The target was a phage tail assembly protein.

Target sequence: MESLLDSMTITLSRPFIIKGESCDTITIREPKLRDRIMFSNDKSGLEERTATMLARLANLEREDLYALPACDYDQIEAAFNELVKHPKDRHQI

Starting nanobody, numbered sequentially along the chain: QVQLQESGGGLVQPGGSLRLSCAASGSIDSGSYFGWYRQPPGKQREWVATITYHGGTYYADSVKGRFAISRDNAKNTVYLQMNDLKPEDTAVYYCNAGSFFDSSWGQGTQVTVSS

Co-folded model of the target and the binder:
Amino acid sequence: MESLLDSMTITLSRPFIIKGESCDTITIREPKLRDRIMFSNDKSGLEERTATMLARLANLEREDLYALPACDYDQIEAAFNELVKHPKDRHQI
Amino acid sequence: QVQLQESGGGLVQPGGSLRLSCAASGSIDSGSYFGWYRQPPGKQREWVATITYHGGTYYADSVKGRFAISRDNAKNTVYLQMNDLKPEDTAVYYCNAGSFFDSSWGQGTQVTVSS
Repeated sequence: MESLLDSMTITLSRPFIIKGESCDTITIREPKLRDRIMFSNDKSGLEERTATMLARLANLEREDLYALPACDYDQIEAAFNELVKHPKDRHQI
Repeated sequence: QVQLQESGGGLVQPGGSLRLSCAASGSIDSGSYFGWYRQPPGKQREWVATITYHGGTYYADSVKGRFAISRDNAKNTVYLQMNDLKPEDTAVYYCNAGSFFDSSWGQGTQVTVSS
């Protein structure tokens, strides 16, 4: 069987400028306990604190995510949903 | 918290169709997603399809163009329309739902594609 999936790379619907570079992909790491705790302690509205967490997992600024087309952001959320599962249940989407 | 119940499985000939349903009960948080997974005989469970809260759909390559996932938020139900079924689609199909760090699984429904 394939190796355990501990990060996921998402192909964007179109190239996007991130940190001054044109990017075709975004990579999200698996969340750790610290990420869960930081998310639980964040008092922002649900959408805002979700974006804050996903940006951290992607090693991006929240403002970078705010500028993405909604369909690309949705794909990042879908990747996160896989990465929170037990490694045996994870799949590349 | 979330309880999931699949239905709609059965025996079907190659080329046939089935529609699976997964009814969710209990608390469903904003941002919930639903997914379908399957476990073929003697193999590990594999991902089939996902629908996000915002309605984005994603499919495994082996089912693209043949399966369609959808949801009815008013009924807290997710569907998997399976068309042009092949023997390789034979499996127990599981519904998955979750939100953020929580995830739940259904009990499974058998789909058998055989001549």

The structures and affinity changes described here were all predicted, with no binding experiment behind them.

The first candidate carried Y53R in the nanobody's CDR2, and predicted affinity increased sharply. The tyrosine had made no steady contact, whereas arginine formed salt bridges with the target's E47 and E77. A long, positive side chain apparently suited this acidic patch. This design became the template, the best so far and the basis for further mutations.

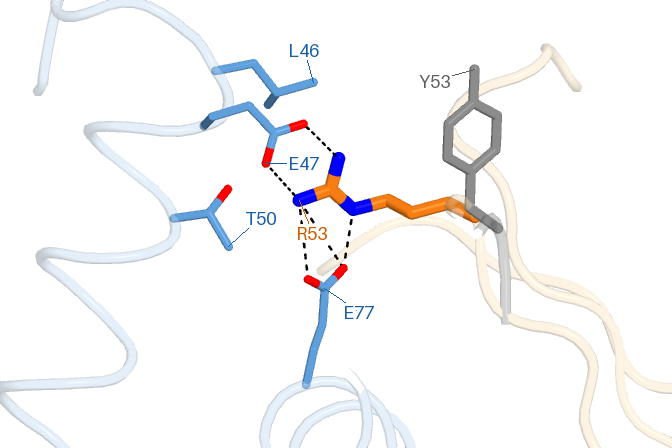
Y53R beside target L46, E47, T50 and E77, with the old side chain in gray, the new one in orange and target residues in blue. Each close-up shows one of several predicted models, with close polar atoms joined by dashes; the description keeps to bonds found in a majority of the models.

N96D, in CDR3, decreased predicted affinity. A hydrogen bond to target K85 became a salt bridge, attractive on paper, but the binder's W47 and W105 lost packing against the target. Perhaps the new charge pair did not repay those losses and the cost of removing water from a carboxylate.

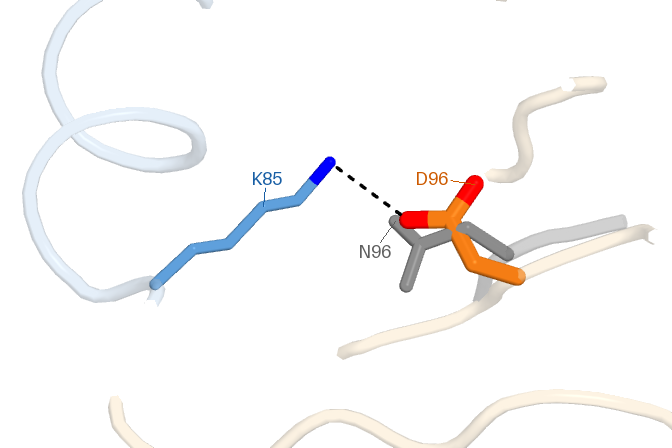
N96D with target K85.

With F101L, also in CDR3, predicted affinity fell steeply. Phenylalanine had nestled among target P31, R36, F39, M53, F80 and V84, and leucine reached only F39. Being hydrophobic was evidently not enough, and the pocket seemed to need a large, flat ring.

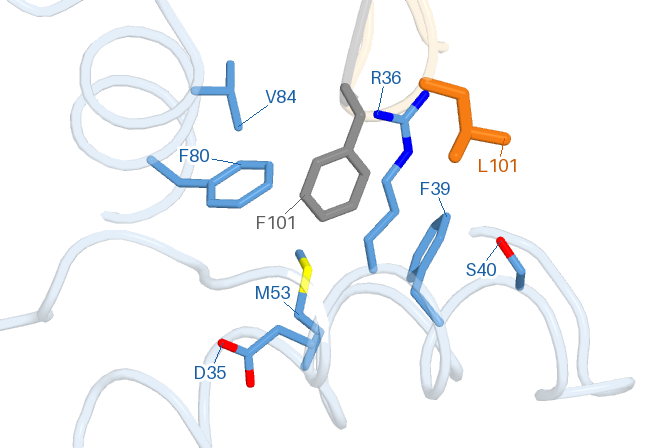
F101L among target residues including R36, F39, M53, F80 and V84.

R53N was expected to reduce affinity relative to the template. Asparagine, shorter and neutral, gave up both salt bridges and only grazed target E77. The binder's H54 picked up a hydrogen bond to that glutamate, apparently too little to compensate.

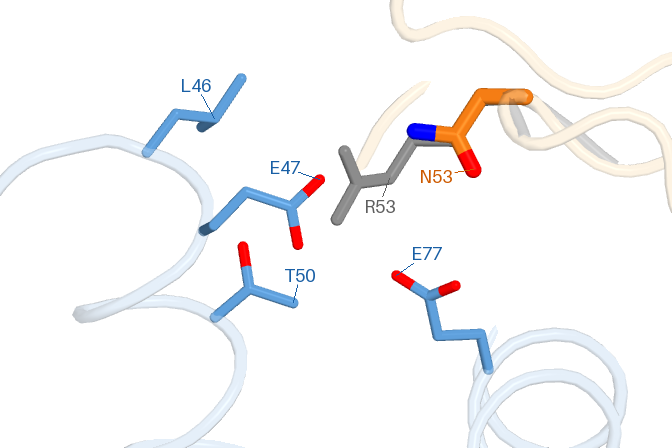
R53N near target E47 and E77.

R53T likewise lowered predicted affinity. Threonine hardly reached target E77, and both salt bridges vanished with no other contact changing. That pointed to arginine's reach and charge as the useful features, so the template kept R53.

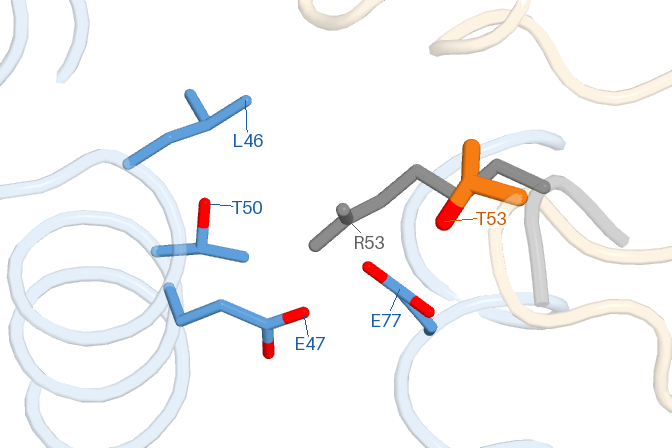
R53T alongside target L46, E47, T50 and E77.

The next candidate combined Y33N in CDR1, H54E in CDR2 and F101Y in CDR3, and predicted affinity decreased greatly. The complex could not be modelled reliably, so there were no new contacts to interpret. The mutations removed a ring that had rested on target N81, put a negative charge near target E47, D74 and E77, and added a hydroxyl to the ring that had filled a largely nonpolar pocket. Any of these might have been responsible.

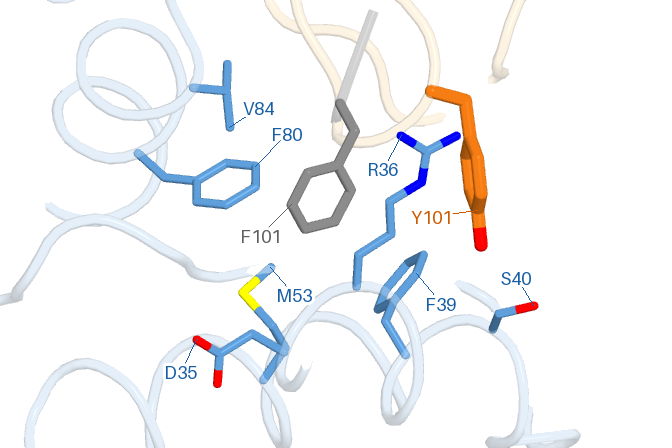
F101Y, one of this candidate's mutations, shown with target R36, F39, M53, F80 and V84.

H54Y on its own was expected to reduce affinity. Histidine had only brushed the acidic patch, while tyrosine hydrogen-bonded to target E47 and lay against Y73 and D74. The binder's Y58 lost a hydrogen bond to the backbone of target C71, but other contacts were gained, so the interface offered no clear explanation.

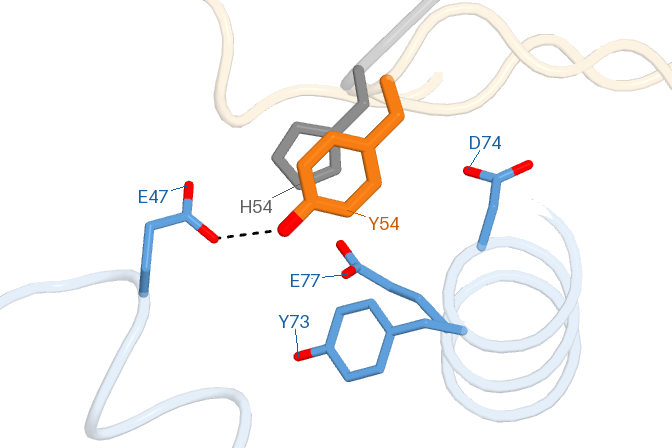
H54Y with target E47, Y73, D74 and E77.

For G56R, in CDR2, predicted affinity increased. Glycine, having no side chain, had scarcely met target D74. Arginine formed a salt bridge with it and also packed against target A70 and C71, probably benefiting from both charge pairing and extra covered surface. This candidate became the template, now carrying R53 and R56.

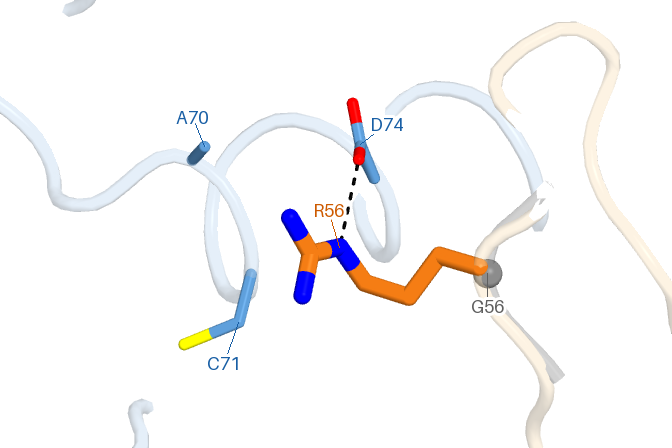
G56R next to target A70, C71 and D74.

S32R, in CDR1, brought a decrease in predicted affinity. Neither serine nor arginine touched the target steadily, and small shifts in packing elsewhere did not account for the result. Unlike the arginines at 53 and 56, this one found no acidic partner.

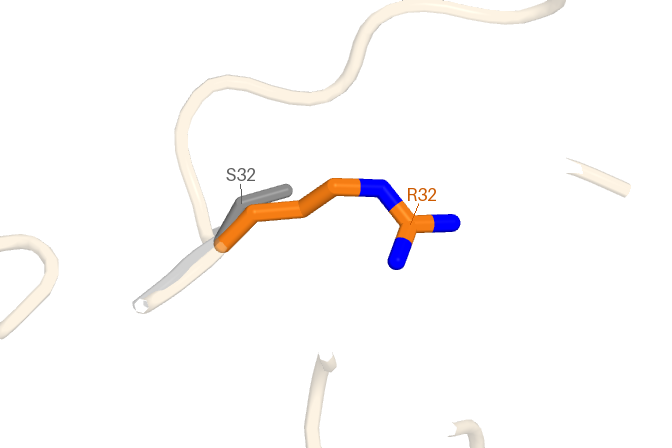
S32R, with no target residue near enough to be drawn.

Together, Y33S, R53L and the CDR3 mutation F100Y were expected to reduce affinity substantially. Serine traded packing on target N81 for a hydrogen bond, and leucine abandoned the salt bridges to E47 and E77. Tyrosine at 100 kept its contacts with target F39, L46 and T50, adding a hydrogen bond to that threonine and packing on F80. Losing R53 was a plausible cause, given the single substitutions there, though the effects could not be separated.

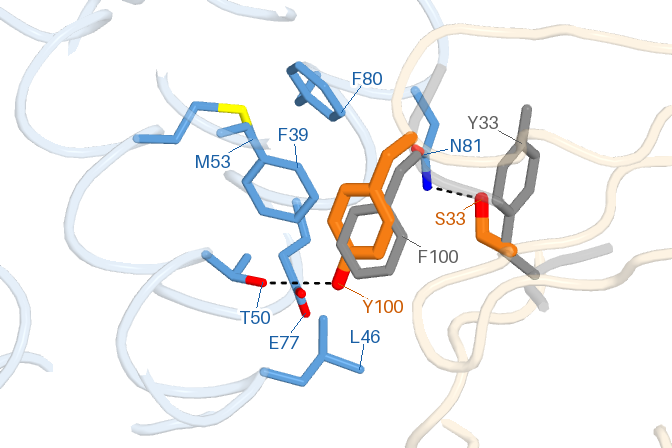
F100Y and Y33S with target residues including F39, L46, T50, F80 and N81.

Predicted affinity also dropped heavily with R53S, Y58W and F100Y. Serine at 53 made no lasting contact. At CDR2 position 58, tyrosine had hydrogen-bonded to the backbone of target C71 and Q75, whereas tryptophan lost those bonds and packed on A78 and I93 instead. Y100 again hydrogen-bonded to target T50, but that did not rescue a candidate missing several polar links.

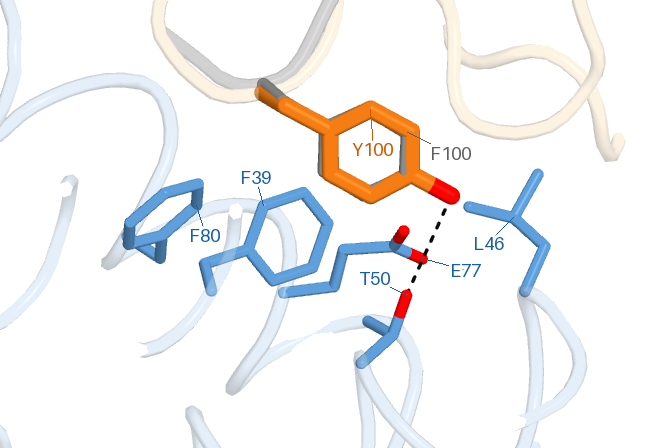
F100Y beside target F39, L46, T50, E77 and F80.

Y33S, H54Y and R56S jointly produced a large decrease in predicted affinity. S33 again hydrogen-bonded to target N81, and Y54 kept the bond that histidine made to E47 in this template while adding packing on D74. S56 replaced arginine's salt bridge and packing with a hydrogen bond to target D74. The two serines may have covered too little surface, and H54Y had already been unfavorable alone.

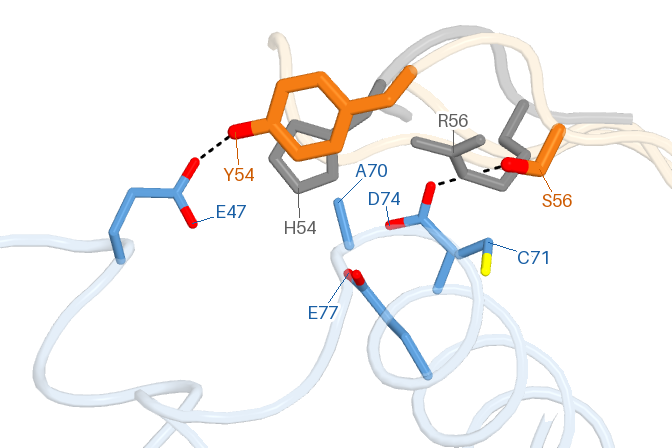
H54Y and R56S near target E47, A70, C71, D74 and E77.

F101V was expected to reduce affinity severely. Valine retained only a glancing contact with target R36. The binder's neighboring F100 shifted toward target R36 and M53, letting go of L46 and T50. As with leucine, a smaller side chain seemed to leave the pocket underfilled and unsettle the adjacent ring.

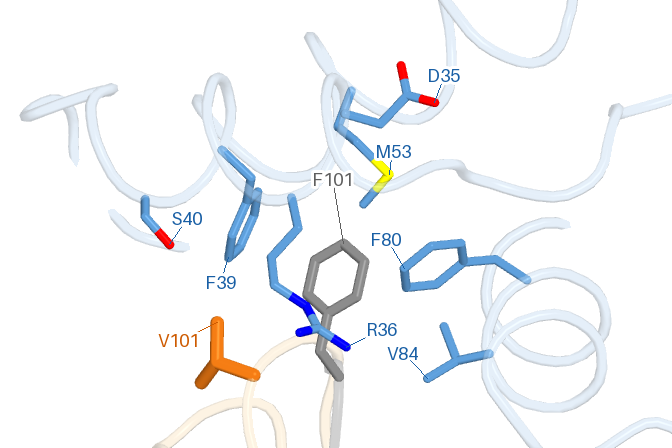
F101V among target R36, F39, M53, F80, V84 and their neighbors.

The combination of S32R, H54L and G98L was expected to enhance affinity. R32 still had no steady partner. L54 gave up the hydrogen bond to target E47, packed on A70 and D74, and bonded to D74 through its backbone. In CDR3, L98 lay against target N81 and K85, where glycine had made no stable contact. The whole pose shifted, with the binder's Y33 taking over contacts to target E82 from framework Y37. The leucines' added packing was a plausible explanation, but neither was tested alone. All three mutations passed into the new template.

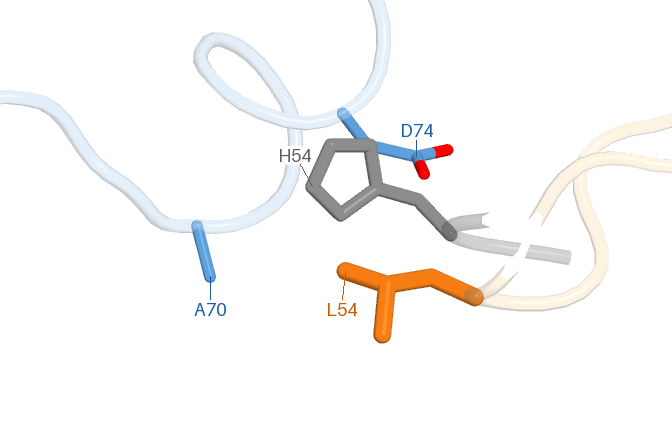
H54L with target A70 and D74, the previous binder superimposed on the new pose.

T50D, in the binder's CDR2, decreased predicted affinity. Aspartate preserved threonine's hydrogen bond and packing with target H91 and gained a salt bridge to K85, but it also sat close to the negatively charged E82. Repulsion may have outweighed the gain, and the binder's L54 and R56 lost contacts too. The template stayed as it was.

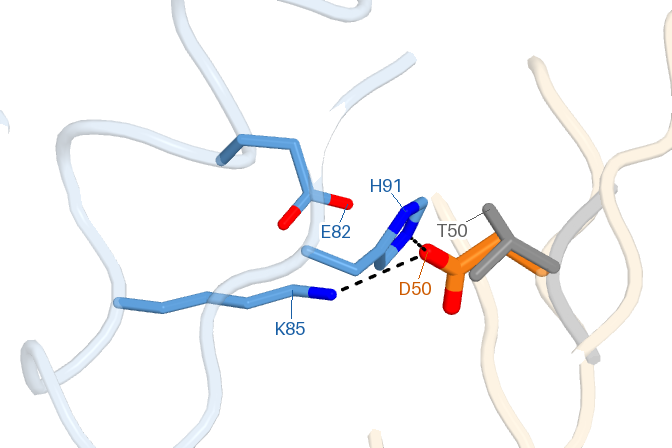
Binder T50D with target E82, K85 and H91.

With T50M, R53Y and R56Y, predicted affinity declined markedly. Methionine packed on target H91 and I93 but lost the hydrogen bond to H91. Y53 forfeited the salt bridge to target E77, and Y56 packed on C71 and D74 in place of the hydrogen bond to Q75 that arginine made in the shifted pose. Giving up these polar links probably cost more than the new packing returned, even though the binder's R32 now paired with target E47.

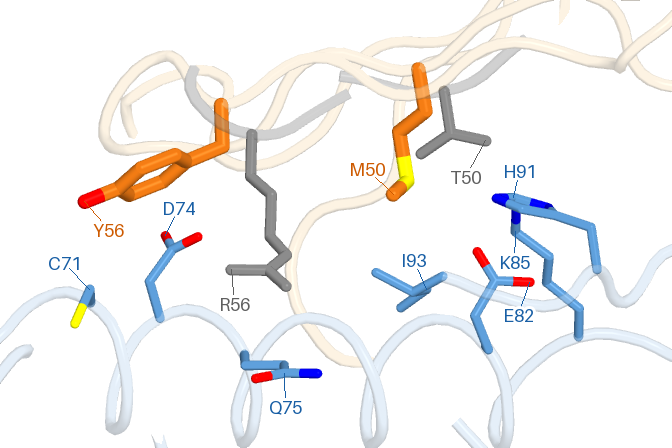
T50M and R56Y with target residues including C71, D74, Q75, H91 and I93.

The best design overall therefore carried S32R, Y53R, H54L, G56R and G98L. Its interface was modelled with confidence, and its predicted affinity was far above that of the starting nanobody.

Final sequence: QVQLQESGGGLVQPGGSLRLSCAASGSIDSGRYFGWYRQPPGKQREWVATITRLGRTYYADSVKGRFAISRDNAKNTVYLQMNDLKPEDTAVYYCNALSFFDSSWGQGTQVTVSS

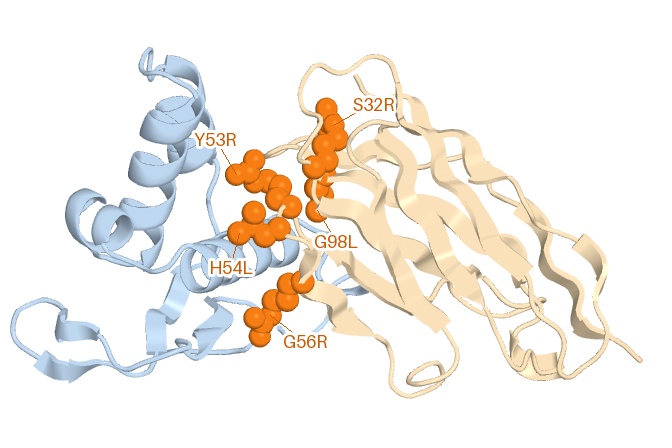
The final complex, with the target in pale blue, the binder in pale orange and side chains that differ from the start as orange spheres.

So what did this target want? The predictions favored a hydrophobic anchor in CDR3, with F101 filling the pocket around target F39, M53, F80 and V84, and F100 resting beside it on F39, L46 and T50. In CDR2 they favored long, positive side chains facing the acidic surface: R53 paired with target E77, and R56 near D74 and Q75. Leucines at 54 and 98 were favored only as part of a combination. The binder's Y33 on target N81 and E82, T50 and Y58 on H91, and framework Y37 and R45 on K85 and D89 completed the main contacts.

The predictions argued against smaller aliphatic residues at 101, neutral residues at 53, tyrosine at 54, and aspartate at 50 or 96, even where it formed a salt bridge. Added charge was favored where it reached an opposite charge while preserving the surrounding packing.